Mutations in a minibinder against a Flavobacteriales DUF7793 protein

The target was a DUF7793 domain-containing protein from a Flavobacteriales bacterium.

Target sequence: MNKSINNISLDHAEISLREDGIVEINTKSSSELGIEQCMENQKAYAQLLEAKRYPMIHIVGKYVTIDKKARKYAASEEALRFSVAEAYVITSLAHKILAKFYLKVDKPSVPTKFFSTKVAAENWLKEFL

Starting minibinder: MNEEILKLLRAFYKAYKEIGDPFEAAQAFASYLWDTGLDDEIDIDDEEFDEELDEVIEELENE

In silico complex, binder last:
Amino acid sequence: MNKSINNISLDHAEISLREDGIVEINTKSSSELGIEQCMENQKAYAQLLEAKRYPMIHIVGKYVTIDKKARKYAASEEALRFSVAEAYVITSLAHKILAKFYLKVDKPSVPTKFFSTKVAAENWLKEFL
Amino acid sequence: MNEEILKLLRAFYKAYKEIGDPFEAAQAFASYLWDTGLDDEIDIDDEEFDEELDEVIEELENE
């Protein structure tokens, strides 16, 4: 049975379930992510997804930031309950530095990797389909 | 430019390590890179810079 909804538009992101089974999160440039945005993402996942785990690809817009509570929640088992693996596509040095510290500090509960291109991220995520 | 950026990262990290979360230090540095335009000066795919960055981060975390 297929769901009739495959895309949800939020103020900070576009979230979709792709035909290939990858969940795509396009986080809009200049978004400042807090707990409210994390909860909106969770609500979107609940609407889009079945009770199983999906590979997830995040396309990170420029100047996106995240506060401490949101960051710790995003790495938690609860926040990652729909995820089998997290790929982040980042295009700037600033976000590469943030990514490296995120992996060391928050240690997300599922396989998580950062990439400079969408293609590289998709190739890695195929291993989890 | 690479060496200058890594020197600044060390300075931001040291300033924030005594009072908080290393990621918050990284985010303050990210804001500096955005405000100054330095974020656009480094090829994100530069493997030599990426290795140097990893070494600096590892060094800072281990003291």
């Amino acid at each position: 049975m297929n769901k009739s909804i495959n895309n949800i538009s939020l103020d900070h992101a576009e979230i979709s379930l792709r035909e290939d089974g990858i969940v795509e999160i396009n986080t809009k440039s200049s978004s400042e992510l807090g707990i409210e945005q994390c909860m909106e993402n969770q609500k979107a996942y609940a609407q889009l997804l079945e009770a199983k785990r999906y590979p997830m690809i995040h396309i990170v817009g420029k100047y996106v930031t995240i506060d401490k509570k949101a960051r710790k929640y995003a790495a938690s088992e609860e926040a990652l309950r729909f995820s089998v693996a997290e790929a982040y596509v980042i295009t700037s040095l600033a976000h590469k530095i943030l990514a490296k510290f995120y992996l060391k500090v928050d240690k997300p509960s599922v396989p998580t990797k950062f990439f400079s291109t969408k293609v590289a991220a998709e190739n890695w995520l195929k291993e989890f389909l | 430019m690479n060496e200058e950026i890594l020197k600044l990262l060390r300075a931001f990290y040291k300033a924030y390590k005594e009072i908080g979360d290393p990621f918050e230090a990284a985010q303050a540095f990210a804001s500096y890179l955005w405000d100054t335009g330095l974020d656009d000066e480094i090829d994100i795919d530069d493997e030599e810079f990426d290795e140097e960055l990893d070494e600096v981060i590892e060094e800072l975390e281990n003291e």

All structures and binding effects here were computed, and only experiments could confirm them.

The first design combined I5V and P22V, and was expected to be a weaker binder than the start. The binder's Ile5 had rested against the target's Leu93, which the shorter valine no longer reached steadily. Val22 kept the target's Phe101 but lost Val105, and the binder's Tyr13 came away from Phe101. Thinner hydrophobic packing probably explained the result, though either mutation could have been responsible.

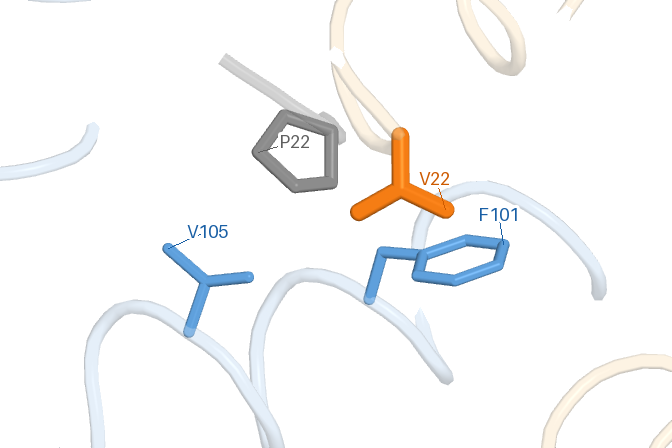
P22V beside the target's Phe101 and Val105, with the old side chain in gray, the new one in orange and target residues in blue. Each close-up shows one of several predicted models, with close polar atoms joined by dashes; a bond that most other predictions lack is treated as absent in the text.

The starting design remained the current lead, and adding F29D and D45T was predicted to be severely damaging. The binder's Phe29 had lain against the target's Ile97, while Asp45 had hydrogen-bonded to the target's Ser116. No reliable bound structure emerged, so new contacts could not be read. Burying a carboxylate beside an isoleucine was one plausible cost.

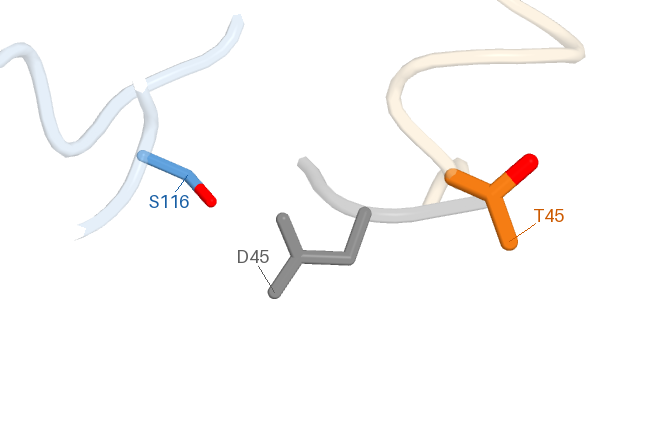
D45T near the target's Ser116, with the variant laid onto the earlier design's pose.

With F23L and F29E, the expectation was a much weaker binder. The binder's Phe23 had nestled among the target's Ile66, Arg71, Leu98, Phe101 and Tyr102, a site that leucine would presumably fill less well. Glu29 meanwhile put a charge where a ring had met the target's Ile97. This design could not be placed with confidence either.

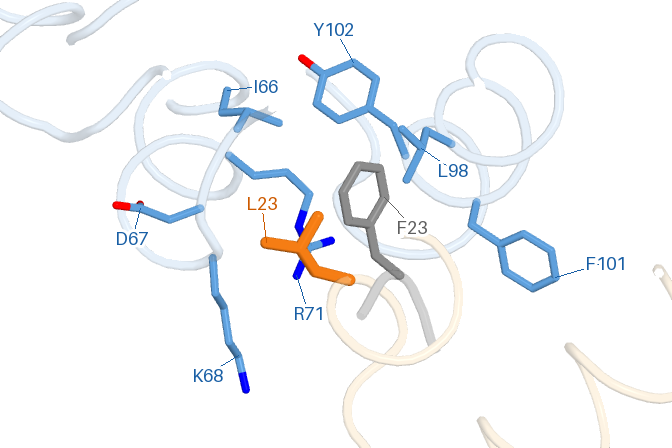
F23L among target residues including Ile66, Arg71, Leu98, Phe101 and Tyr102.

E24M together with A30E was predicted to be highly damaging. The binder's Glu24 had only grazed the target's Lys68, but Ala30 had tucked its methyl group against the target's Ala94 and Leu98. The new binding arrangement was uncertain, although a glutamate seemed too long and too polar for that spot.

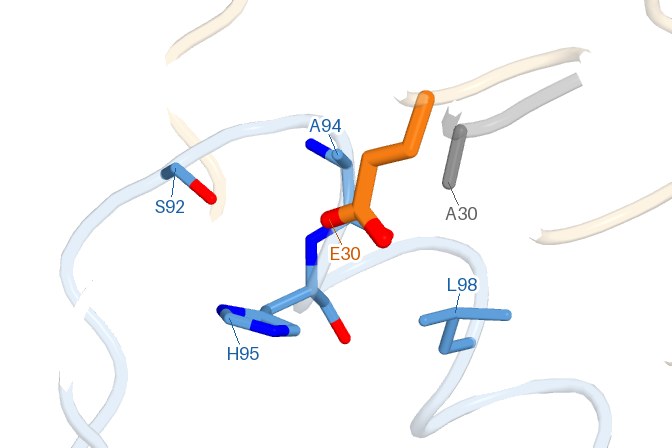
A30E near the target's Ser92, Ala94, His95 and Leu98, with the variant laid onto the earlier design's pose.

The mutations Y13F and F49Y were expected to give a weaker binder. One removed a hydroxyl group and the other added one, yet both rings kept their partners: Phe13 still met the target's Phe101, and Tyr49 the target's Leu93. The contacts did not explain the decline.

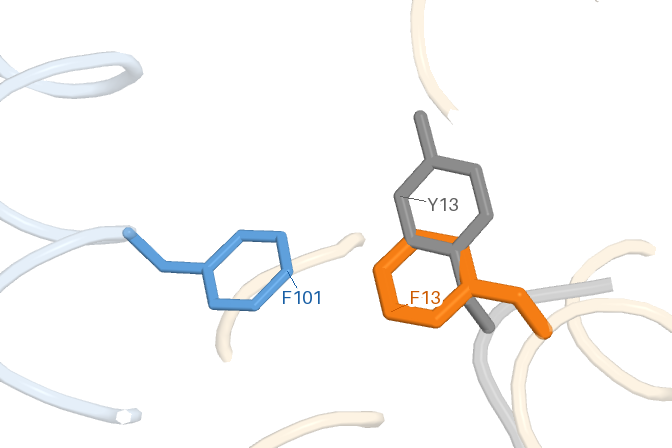
Y13F beside the target's Phe101.

Next came P22Q and F23Y, which were predicted to be tolerated, leaving the current lead in place. Gln22 still lay against the target's Phe101 and Val105, and Tyr23 kept all of phenylalanine's neighbours, suggesting room for either ring. Elsewhere, the binder's Gln27 lost its hydrogen bond to the backbone of the target's Ile66, while the binder's Glu61 gained a salt bridge to the target's Lys104.

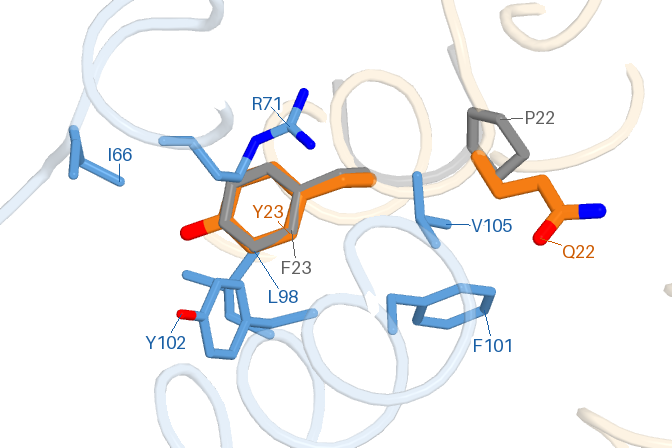
F23Y and P22Q with the target's Ile66, Arg71, Leu98, Phe101, Tyr102 and Val105.

A design carrying I5T and L9N was expected to be a weaker binder. In the binder's first helix, Ile5 had covered the target's Leu93, and Leu9 had brushed the target's Ile97 and Phe101. Neither polar replacement held a lasting contact. The binder's Phe12 took over from Tyr13 at the target's Phe101, while Pro22 and Leu53 lost the target's Val105 and Lys96, respectively. This helix face apparently needed hydrophobic side chains.

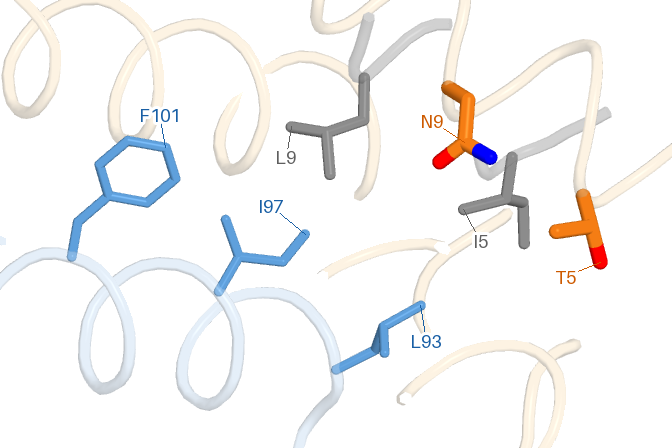
L9N and I5T near the target's Leu93, Ile97 and Phe101.

Pairing L9S with I57G was predicted to be very damaging. The binder's Ile57 had leaned on the target's Lys100, Phe101 and Lys104, and both mutations stripped away hydrophobic bulk near that phenylalanine. Glycine also tends to destabilize helices. Without a dependable model of the complex, poorer packing and a looser fold both remained possible causes.

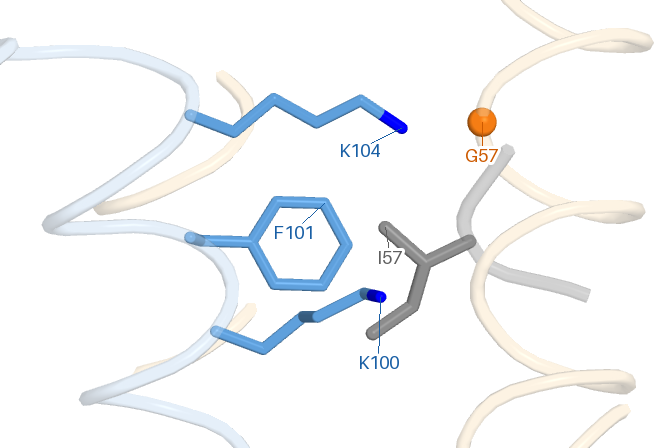
I57G beside the target's Lys100, Phe101 and Lys104.

For A26W with D45N, the prediction was a weaker binder. Asn45 preserved the hydrogen bond to the target's Ser116. Ala26 had sat against the target's Phe101, whereas the much larger tryptophan met Ile97. Despite some new contacts, the binder's Asp21 lost its salt bridge to the target's Arg71, and Pro22 and Phe23 lost the target's Val105 and Leu98, respectively. The indole may have wedged this end of the interface apart.

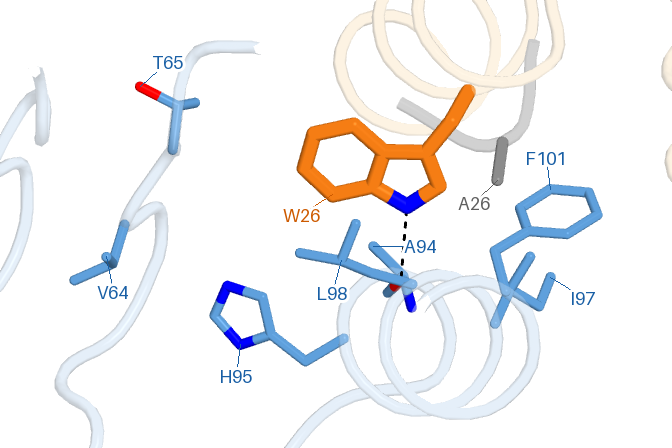
A26W among target residues including Ile97, Leu98 and Phe101.

D39E and F49L were predicted to be tolerated, and the current lead stayed as it was. Like aspartate, Glu39 hydrogen-bonded to the backbone of the target's Leu93 and Ala94, though it dropped the bond to Ser92. Carboxylates suit the exposed amides at the start of a helix, which may be why either served. Leu49 still touched the target's Leu93. Elsewhere, some packing was lost as salt bridges formed to the target's Lys96 and Lys104.

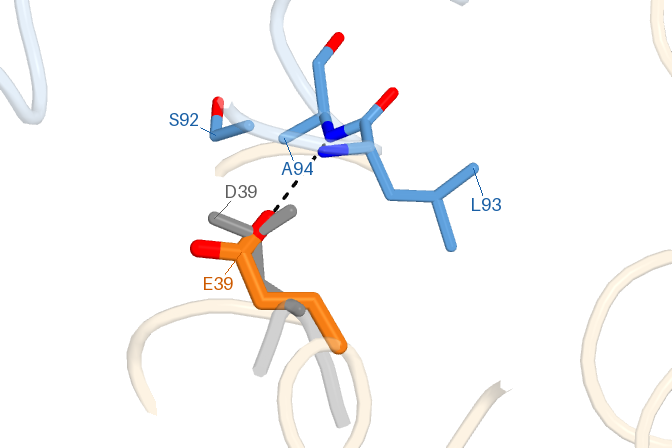
D39E beside the target's Ser92, Leu93 and Ala94.

The combination of E24Q and D45T was predicted to be damaging. Gln24 gave up glutamate's glancing contact with the target's Lys68, and Thr45 merely skimmed the target's Ser116, where aspartate had made a hydrogen bond. Each mutation also removed a negative charge facing a lysine-rich surface, so either could have contributed.

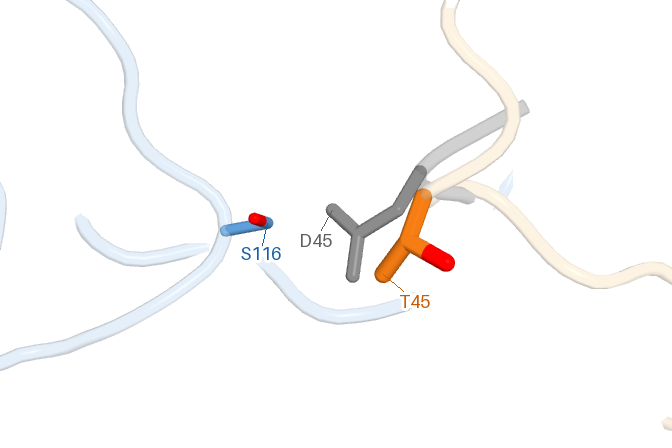
D45T beside the target's Ser116.

A design with F23L and D39F was expected to be a far weaker binder. Leu23 touched the target's Arg71, Phe101 and Val105, but no longer Ile66, Leu98 or Tyr102. Phe39 could make none of aspartate's hydrogen bonds and scarcely reached the target's Leu93. The binder also lost its salt bridge to the target's Arg71 and its hydrogen bond to Ile66. Two anchors seemed to have been disturbed at once.

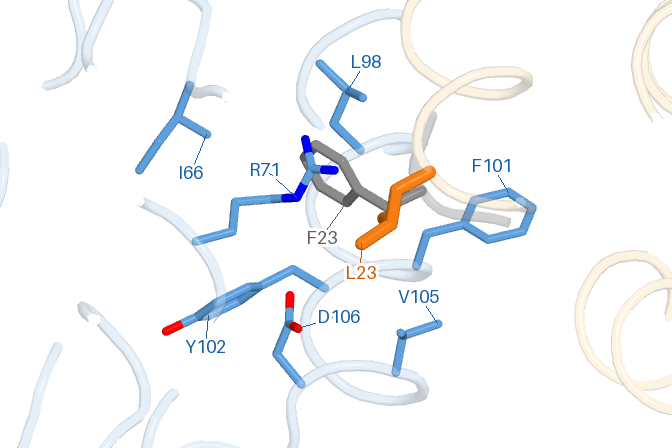
F23L with target residues including Ile66, Arg71, Leu98, Phe101, Tyr102 and Val105.

N2K and A11E were predicted to be advantageous, and this design became the current lead. Neither position, both in the binder's first helix, had a persistent contact with the target before or after, so the contacts offered no explanation. An effect on helix stability or charge distribution was conceivable, but only a guess.

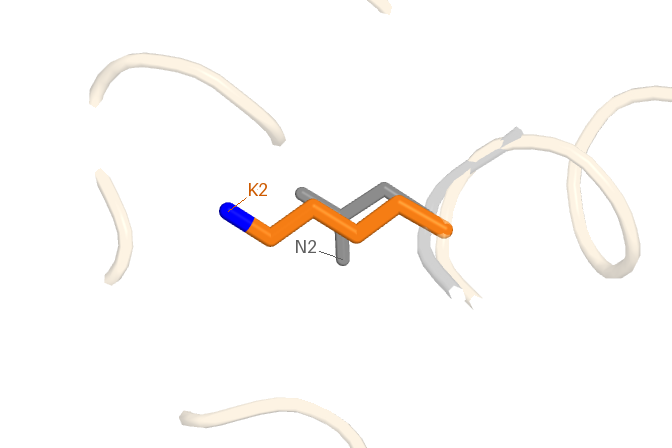
N2K, with no target residue close enough to be drawn.

On that background, I57V and E61L were expected to make a much stronger binder, and both were carried forward. Glu61 had touched only the target's Lys104, while Leu61 also reached Phe101 and Val105. The smaller Val57 stayed against the target's Lys100 and Phe101 but slipped off Lys104. Extending the third helix's hydrophobic face over this patch was the likeliest reason, although neither mutation was tried alone.

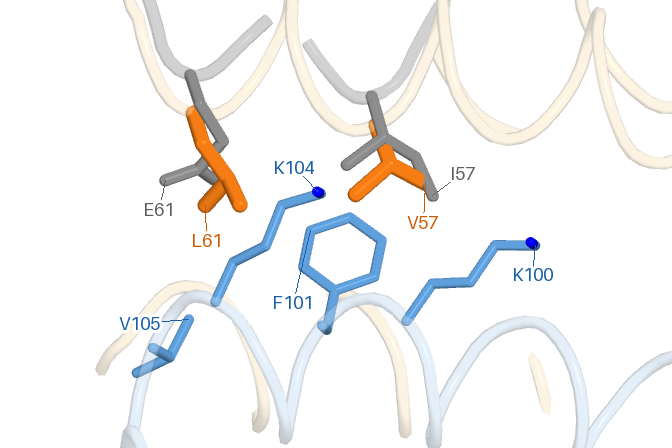
I57V and E61L beside the target's Lys100, Phe101, Lys104 and Val105.

Adding S31Y and E41S was predicted to be advantageous, and both joined the current lead. Neither original residue had steadily engaged the target. Now Tyr31 lay against the target's Thr65, and Ser41 lightly touched the target's Leu93. The binder's Leu9 settled onto the target's Ile97, while Ala30 and Asp39 lost packing against the target's Ala94. The ring may have helped by covering more surface at the interface's edge.

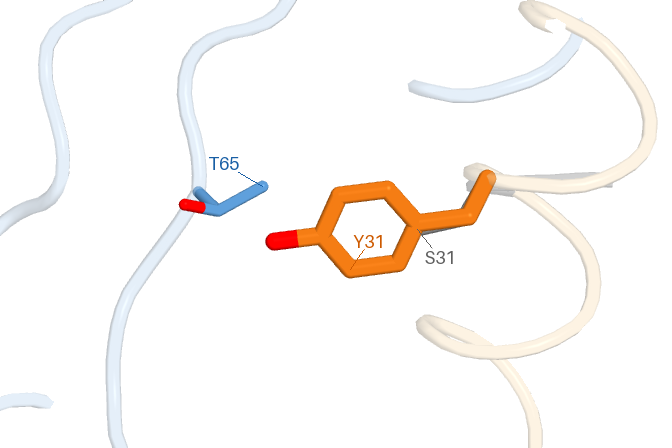
S31Y beside the target's Thr65.

Q27I with L33Y was predicted to be strongly damaging. Gln27 had touched the target's Thr65 and Leu98 and hydrogen-bonded to the backbone of Ile66; isoleucine retained only Leu98. Tyr33 kept leucine's contacts with the target's Leu93 and Ala94, while the binder's Pro22 and Glu24 lost the target's Val105 and Lys68, respectively. That hydrogen bond had also vanished in a tolerated design, so lost packing or tyrosine's bulk probably contributed. Neither mutation was kept.

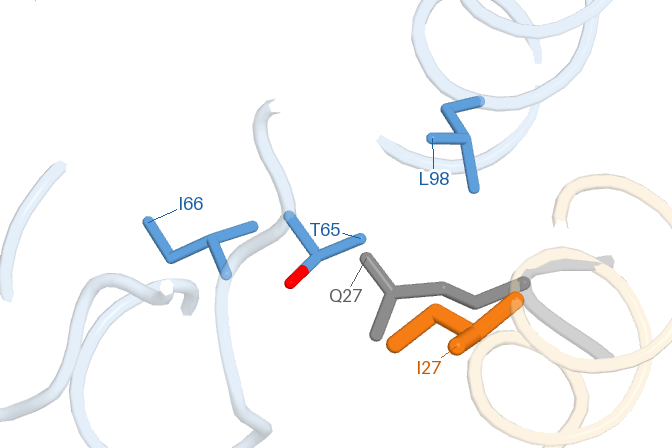
Q27I near the target's Thr65, Ile66 and Leu98.

The best design overall carried N2K, A11E, S31Y, E41S, I57V and E61L, and was expected to be a far stronger binder than the start, with a confidently modelled interface.

Its sequence was: MKEEILKLLREFYKAYKEIGDPFEAAQAFAYYLWDTGLDDSIDIDDEEFDEELDEVVEELLNE

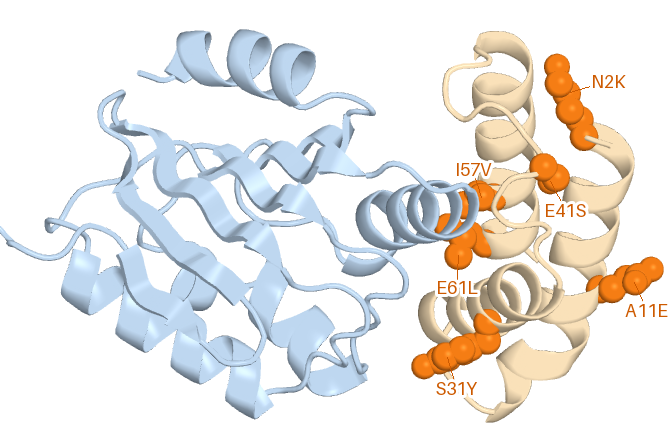
The whole final complex, with the target in pale blue, the binder in pale orange and the side chains that differ from the start as orange spheres.

Taken together, the predictions favored a binder that wrapped hydrophobic side chains around the target's helix from Leu93 to Val105. On the binder, that meant an aromatic ring at position 23, Phe29 against the target's Ile97, small residues at 26 and 30, and nonpolar ones at 5, 9, 33, 49 and 57. The largest predicted gain came with Val57 and Leu61 near the target's Phe101, and another with the pair that put Tyr31 on the target's Thr65. The binder's Trp34, Ile44 and Leu53 also made broad contacts but were never varied.

Around that core, the predictions favored a carboxylate at binder position 39 for the start of the target's helix, Gln27 beside the target's Ile66, Asp45 near the target's Ser116, and acidic residues facing the target's Arg71, Lys96, Lys100 and Lys104. They disfavored binders with charge at 29 or 30, bulk at 26, leucine at 23, phenylalanine at 39, polar residues at 5 and 9, or glycine at 57. Because the mutations always came in pairs, each of these single-position preferences remained an inference.